The target is a glutaredoxin domain-containing protein from Bacillaceae.

Target sequence: MSKKDVLIYISSNCQRNNRLLDQLDEWDINYEKKNVTENPEYMKELQGKGIFGTPVTFIDGEPILGMQKSKLKHALGIGKQSFGKN

Starting nanobody, numbered sequentially along the chain: QVKLQQSGGGLVQPGGSLRLSCAASESISSDNVMGWYRQAPGNQRELVATISSGGSTNYADSVKGRFTISRDNAKNTVYLQMNNLEPGDTAVYYCNLEEPGGEFFLLLYWGQGTQVTVSS

Predicted complex (target, then binder):
């Protein structure tokens, strides 16, 4: 599994953040957090990327909005096993 | 794109009162949270109060019993009644709207900010 650069923008008082963070912790993923409520400059970073909400997970610089488990698993390489040939 | 227009604020003596208002420019989802945050110079932006579309409220400990959040859903407007103001309440106050964007994504909108100054 290659090392992934994982960065999560979150907001305060949002239970949706907790569910995402809990899921990443269950997957044993190392990540950095940026709280846009506490630091408005982080919200400006997101807005400069055309993103107007949270949570957003950047994996090697590519954004995934919200808690899209299938996209997150794919980007993080979670659940990859040797697949038989179809 | 929703825009939040704030009004109210200003200069008041300690013990005084102010009422802040914030209106959404367009229709918003029926499932949303509106609220107020504040930021004094050199500090992080901090929660003051929130109110859900269903009327559930939450307050920072520092304002409980002095501030009251309310909303008018027909006007998509949130209000903050601030009583017994103290110098420590001096800050720029920001209105906030959070609404669902799908897939557990929340759209975040912020008002332009209004200065509240409490000085003796």
């Amino acid at each position: 599994m290659s090392k992934k650069d994982v960065l999560i923008y979150i907001s305060s008082n949002c239970q949706r953040n907790n569910r995402l963070l809990d899921q990443l912790d269950e997957w044993d993923i190392n990540y950095e957090k940026k709280n846009v409520t506490e630091n408005p400059e982080y919200m400006k970073e997101l807005q400069g990327k055309g993103i107007f909400g949270t949570p957003v997970t950047f994996i090697d610089g590519e954004p995934i909005l919200g808690m899209q488990k299938s996209k997150l698993k794919h980007a993080l390489g979670i659940g990859k096993q040797s697949f038989g040939k179809n | 794109q929703v825009k939040l227009q704030q009004s109210g604020g200003g200069l008041v003596q300690p013990g005084g009162s102010l009422r802040l208002s914030c209106a959404a420019s367009e229709s918003i989802s029926s499932d949303n949270v509106m609220g107020w945050y504040r930021q004094a110079p050199g500090n992080q932006r901090e929660l003051v109060a929130t109110i859900s579309s269903g009327g559930s409220t939450n307050y920072a400990d520092s304002v409980k019993g002095r501030f009251t959040i309310s909303r008018d859903n027909a006007k998509n407007t949130v209000y903050l009644q601030m009583n017994n103001l103290e110098p420590g309440d001096t800050a720029v106050y920001y209105c906030n709207l959070e609404e669902p964007g799908g897939e557990f994504f929340l759209l975040l909108y912020w008002g332009q900010g209004t200065q509240v100054t409490v000085s003796s």

Nothing here was measured: every structure and every effect on binding is a computed prediction.

## Variant 1: E103D/L107D

Both mutations lay in the binder's CDR3 loop. E103 had a backbone hydrogen bond with target M67 and rested against Q68, while L107 grazed target F52 and G53. The modelled interaction got weaker, and no reliable pose emerged. A charge beside F52 may have been unfavorable, but the two mutations could not be judged separately.

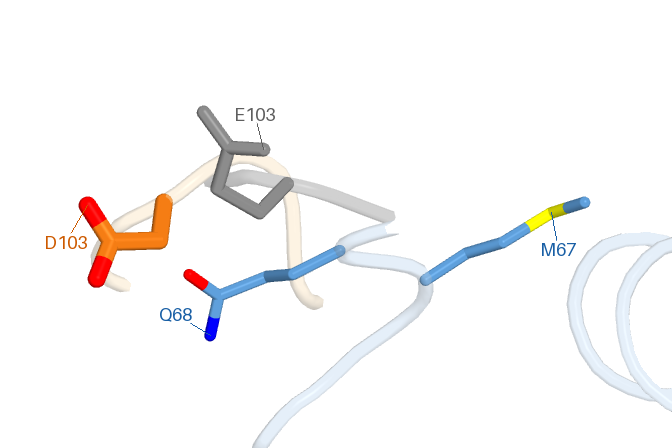
E103D, laid onto the earlier pose near target M67 and Q68, with the old side chain gray, the new one orange and target residues blue. Only one of the repeated predictions is pictured each time, with dashes for its possible hydrogen bonds; the text follows the consensus of the predictions, so the two can differ.

## Variant 2: E98D/L108F

In CDR3, E98 brushed target S11 and N13. L108 lay against target M43, G53 and T54 and shared a backbone hydrogen bond with F52. This pair weakened the modelled interaction and left the pose uncertain. The ring at 108 may have been too bulky, though E98D could also have contributed.

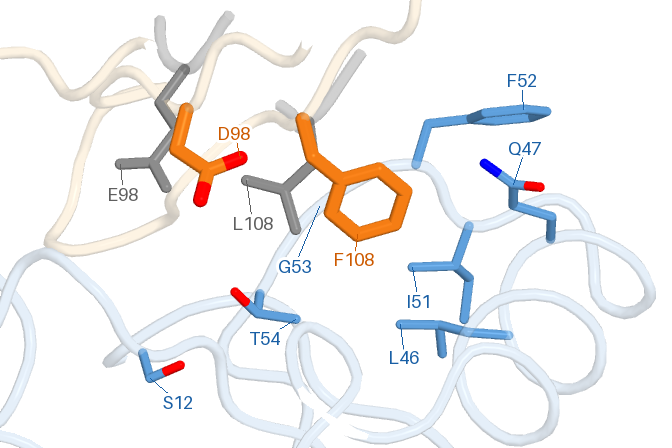
L108F/E98D with target residues including S12, F52, G53 and T54.

## Variant 3: F105L

The ring of CDR3 residue F105 covered target I51, G53, T54, P55, L65 and G66. With leucine, the modelled interaction was weaker and the binder could not be placed reliably. A flat ring probably covered this patch of glycines and nonpolar side chains better than a smaller, branched group.

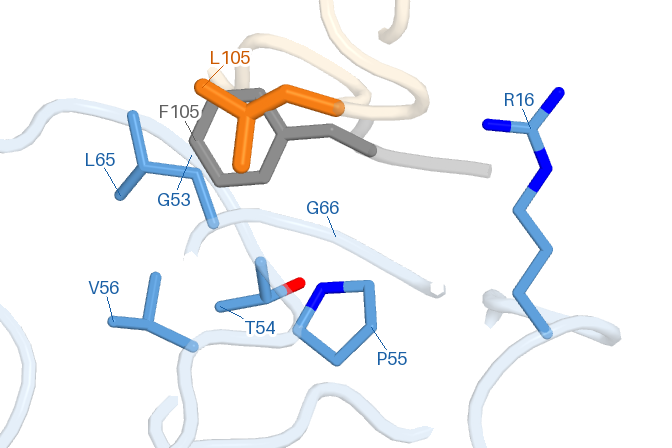
F105L beside target G53, T54, P55, L65 and G66.

## Variant 4: E103I

Isoleucine replaced the binder glutamate that met target M67 and Q68. The modelled interaction became weaker, with no dependable pose. Branching close to the main chain may have disfavored the loop shape needed to bond with M67.

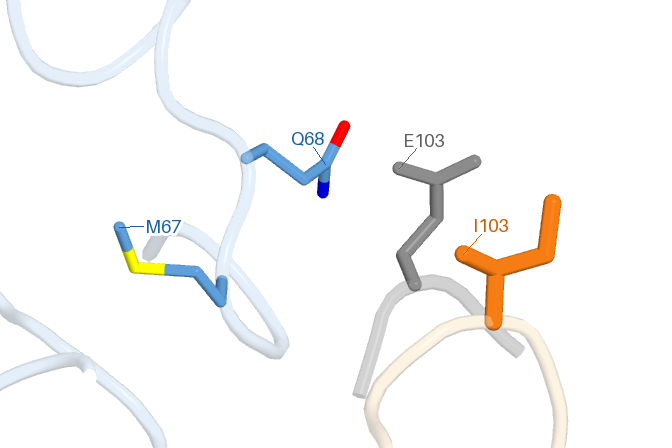
E103I near target M67 and Q68.

## Variant 5: F105G/L108E

These mutations removed the ring spanning target I51 to G66 and charged the position facing target M43, G53 and T54. The modelled interaction stayed about the same, and the incumbent was kept. The pose, however, was different: E108 hydrogen-bonded to target S11 and, backbone to backbone, to T54, while G105 only skimmed R19. The tie therefore did not show that F105 was dispensable in the original pose.

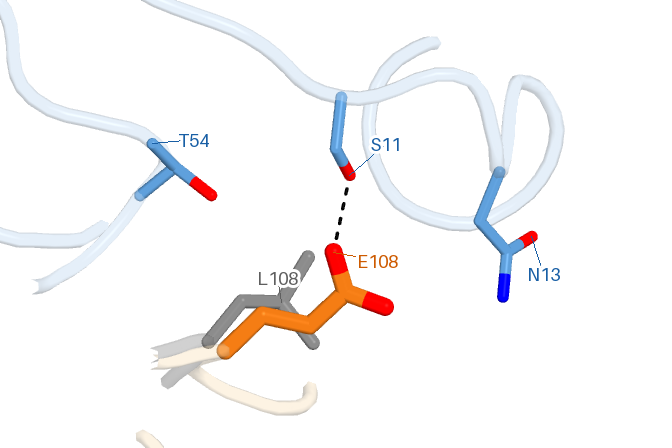
L108E with target S11, N13 and T54, the old binder laid onto the new pose.

## Variant 6: E103W/F104Y

E103 met target M67 and Q68, and its neighbor F104 leaned on target R16, R19 and M67. There was little change in the modelled interaction, so the incumbent stayed. Both new residues preserved those contacts, and Y104 added a hydrogen bond to R19. Binder L107 settled against target F52 while L108 lost M43, so gains and losses may have cancelled.

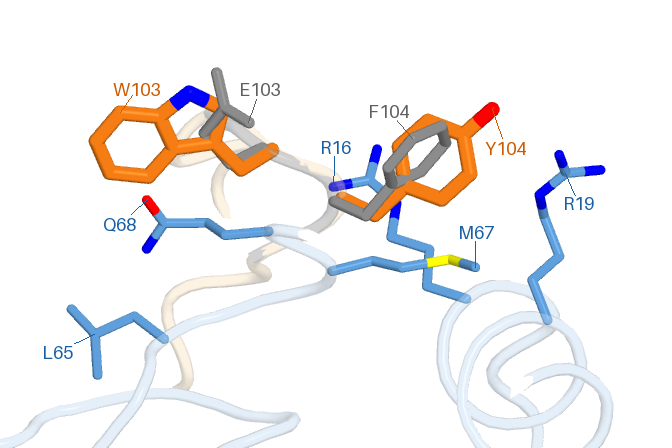
F104Y/E103W among target R16, R19, M67 and Q68.

## Variant 7: L108Y

Tyrosine replaced the binder leucine lying against target M43, G53 and T54. The result was a weaker modelled interaction and no trustworthy pose. This site seemed to have too little room for a ring.

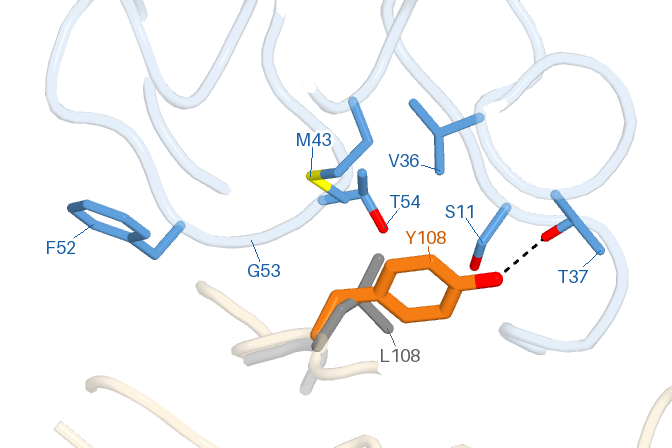
L108Y near target M43, F52, G53 and T54.

## Variant 8: L107I

Binder L107 made only glancing contact with target F52 and G53. The modelled interaction got stronger, and this variant became the incumbent. I107 touched the target just as lightly, but framework R45 gained hydrogen bonds to the backbone of target V36, T37 and E38. Isoleucine favors extended backbones and may have steadied the loop; its own contacts did not explain the gain.

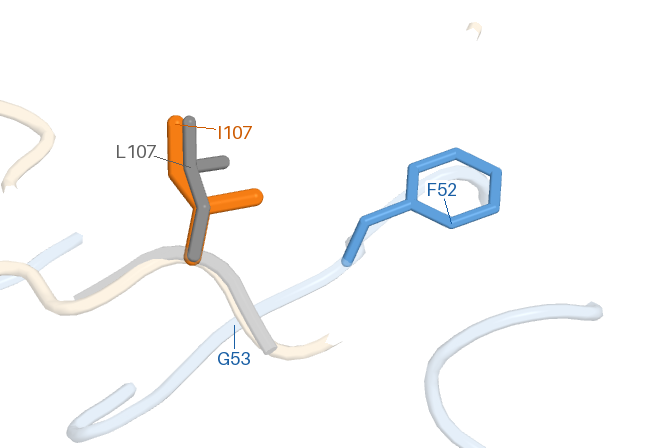
L107I beside target F52 and G53.

## Variant 9: L108Y

The mutation was repeated on the new incumbent, where L108 contacted target M43 and T54 and bonded to the backbone of F52. The modelled interaction got much weaker, again without a reliable pose. Crowding remained a likely cause.

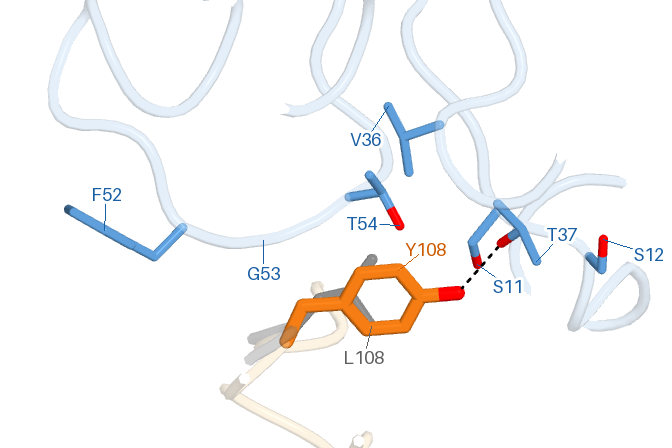
L108Y near target V36, T37, F52 and T54.

## Variant 10: F105Y

A hydroxyl was added to the binder ring covering target I51, G53, T54, L65 and G66. This made the modelled interaction weaker. Y105 hydrogen-bonded to the backbone of G53 but lost I51, suggesting that the bond did not repay the cost of putting a polar group in this patch.

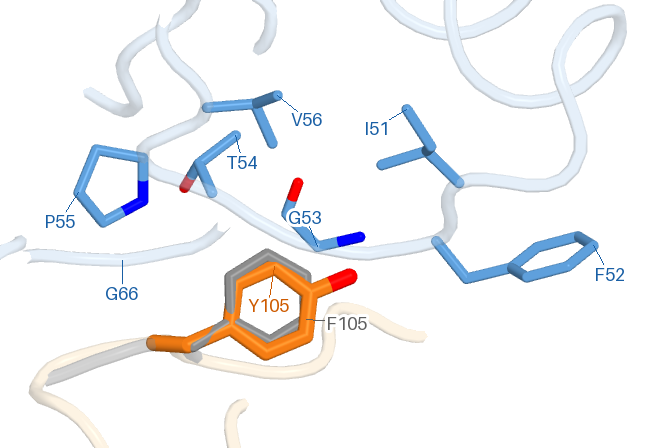
F105Y among target I51, G53, T54 and G66.

## Variant 11: F105L/L106V

F105 covered the same patch, while binder L106 touched target R16 and shared a backbone hydrogen bond with T54. The modelled interaction weakened sharply, and no pose could be trusted. F105L had been unfavorable alone, so little could be inferred about valine.

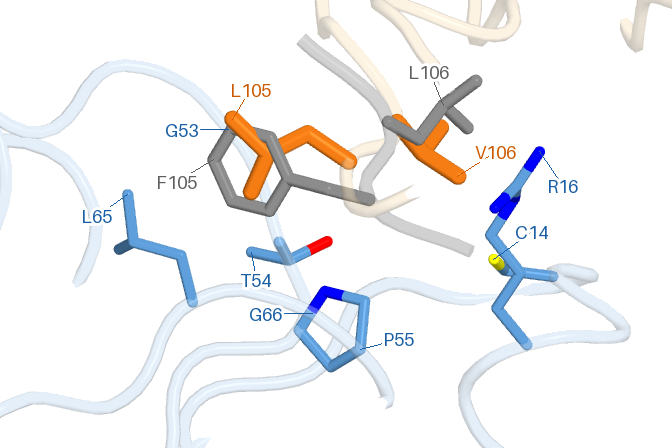
F105L/L106V with target R16, G53, T54 and L65.

## Variant 12: F105W

Tryptophan enlarged the binder ring facing target I51, G53, T54, L65 and G66. A much weaker modelled interaction followed, with the placement unresolved. In this pose, the site apparently needed a particular size and shape, beyond aromatic character.

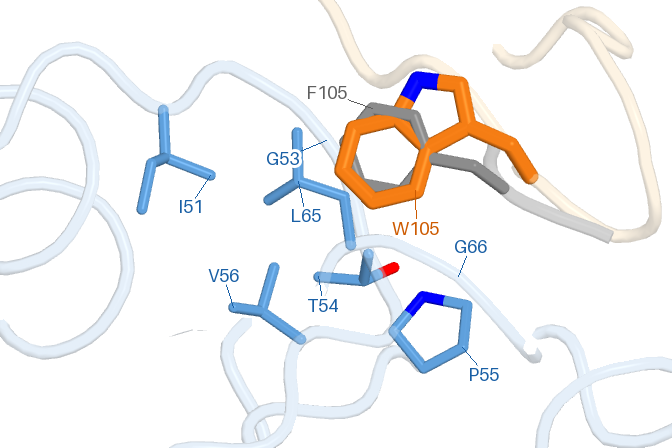
F105W near target I51, G53, L65 and G66.

## Variant 13: F104I/I107F

Binder F104 lay against target R16, R19 and M67, and I107 brushed F52 and G53. Together the mutations made the modelled interaction far weaker and left no credible pose. Losing a ring beside the arginines and adding bulk at 107 were both plausible causes.

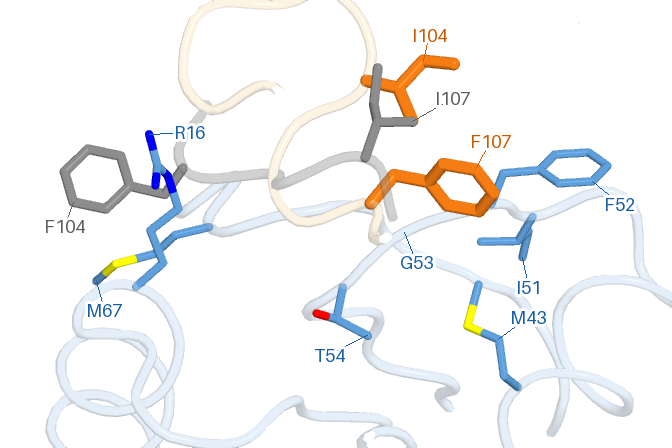
I107F/F104I, laid onto the earlier pose near target R16, F52, G53 and M67.

## Variant 14: G101L/L106A

G101, in CDR3, had no lasting target contact; L106 touched target R16 and bonded to the backbone of T54. The modelled interaction grew stronger, and both mutations were carried forward. A106 kept both contacts, while L101 still had no stable partner. Binder F104 gained target G66, and E103 lost M67 and Q68. The loop may have resettled, but neither mutation could be credited alone.

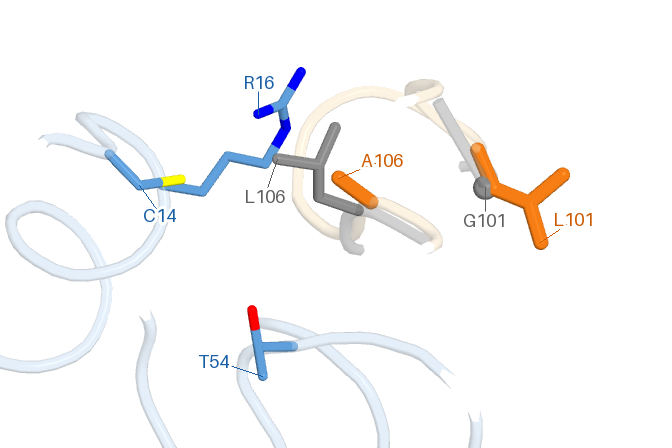
L106A/G101L with target C14, R16 and T54.

## Variant 15: F105L/A106L

Binder F105 now covered target G53, T54, P55, L65 and G66, and A106 met R16 and T54. The two leucines greatly weakened the modelled interaction, leaving the pose undetermined. Leucine at 106 had been compatible with this pose before, making loss of the ring the likelier cause.

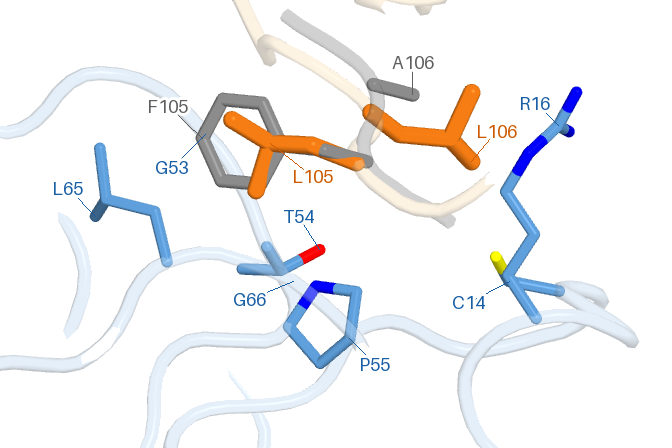
F105L/A106L beside target R16, T54, P55 and L65.

## Variant 16: E98D/F104Y

Binder E98 skimmed target S11, S12, C14 and R16, while F104 contacted R19, G66 and M67. Here the modelled interaction was much weaker. The pose shifted: D98 formed a salt bridge with R16, and Y104 was left with a backbone hydrogen bond to M67. Framework Y37 and Q44 lost target T37 and E38, although K3 and R45 found new contacts. The shorter acid may have reached R16 at the expense of the wider fit.

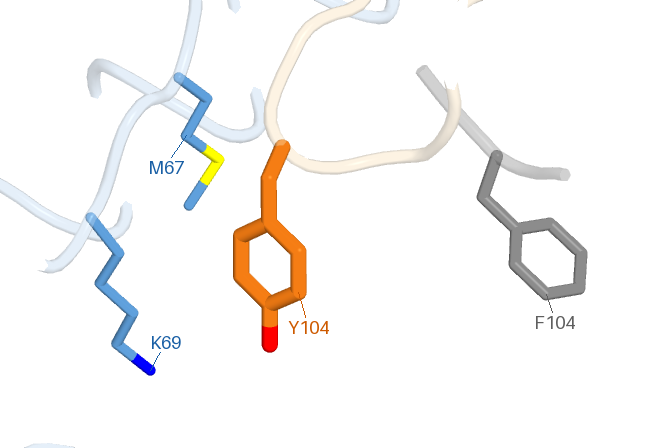
F104Y near target M67 and K69, the old binder laid onto the new pose.

## Variant 17: E103F/F104Y

In the incumbent, E103 formed a salt bridge with target R19, and F104 touched R19, G66 and M67. The modelled interaction got stronger, giving a new incumbent. F103 restored the backbone bond with M67 and the contact with Q68. Y104 lay against R16, R19 and M67 and hydrogen-bonded to both arginines, with the R16 bond involving backbone. Binder F105 traded target P55 for I51 and V56. These gains probably outweighed the lost salt bridge, though neither mutation was tested alone.

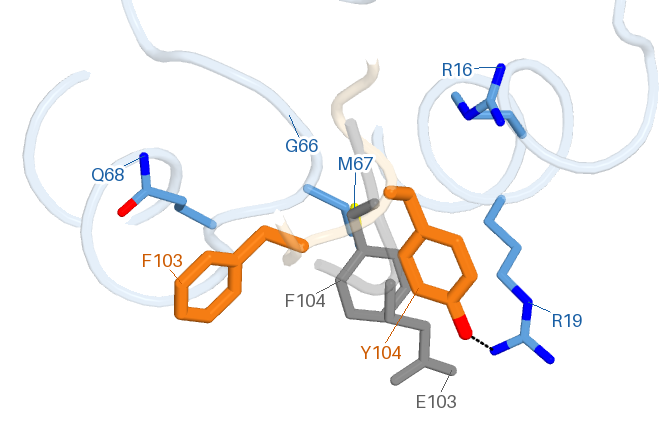
F104Y/E103F among target R16, R19, M67 and Q68.

## Variant 18: A106W/I107F

Binder A106 bonded to the backbone of target T54, and I107 now rested on F52. With both enlarged, the modelled interaction became weaker. Those contacts survived and W106 reached target R16, but framework R45 lost its bond to the T37 backbone. The extra bulk may have nudged the framework away.

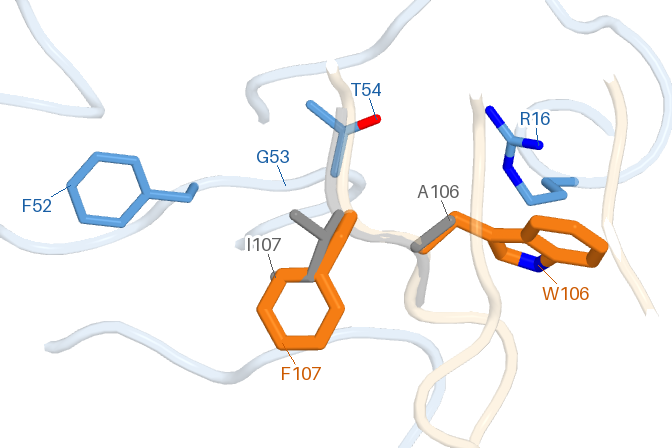
A106W/I107F with target R16, F52, G53 and T54.

## Variant 19: E98D/F105L

Binder E98 now formed a salt bridge with target R16, and F105 covered I51, G53, T54, V56, L65 and G66. The modelled interaction got far weaker, and no convincing pose remained. Losing the ring probably mattered, and shortening the acid may have added to the cost.

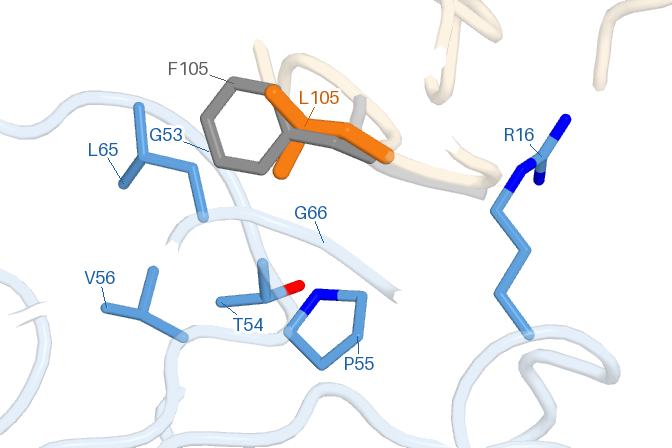
F105L near target G53, T54, V56, L65 and G66.

## What the predictions favor

Variant 17 was the best design overall, carrying G101L/E103F/F104Y/L106A/L107I. Its modelled interaction was much stronger than the starting design's, and its interface was predicted with moderate confidence.

Final sequence: QVKLQQSGGGLVQPGGSLRLSCAASESISSDNVMGWYRQAPGNQRELVATISSGGSTNYADSVKGRFTISRDNAKNTVYLQMNNLEPGDTAVYYCNLEEPLGFYFAILYWGQGTQVTVSS

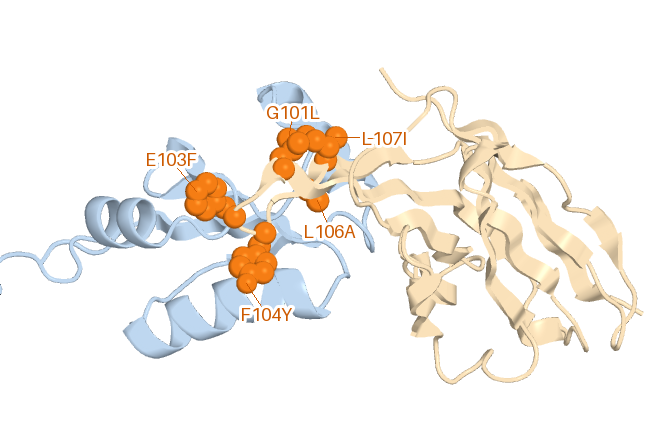
The final complex, with the target pale blue, the binder pale orange and side chains that differ from the start as orange spheres.

The predictions favored a CDR3 whose backbone bonded to target M67, T54 and F52 through binder positions 103, 106 and 108. Phenylalanine at 105 suited the patch around target I51, G53, V56, L65 and G66, and leucine at 108 suited M43 and T54. Phenylalanine at 103 and tyrosine at 104 were favored as a pair, facing target Q68, M67, R16 and R19. Isoleucine fitted 107 beside target F52, alanine sufficed at 106 when introduced with L101, and E98 supplied an acid for target R16. Framework Y37, Q44, R45 and W110 completed the interface at target T37 and E38.

The predictions argued against leucine, tyrosine or tryptophan at 105, rings at 108 and isoleucine at 103. Aspartate at 98, 103 or 107, isoleucine at 104, tryptophan at 106 and phenylalanine at 107 also looked unfavorable, but were tested only in pairs. A new hydrogen bond or salt bridge did not by itself strengthen the modelled interaction when the surrounding fit suffered.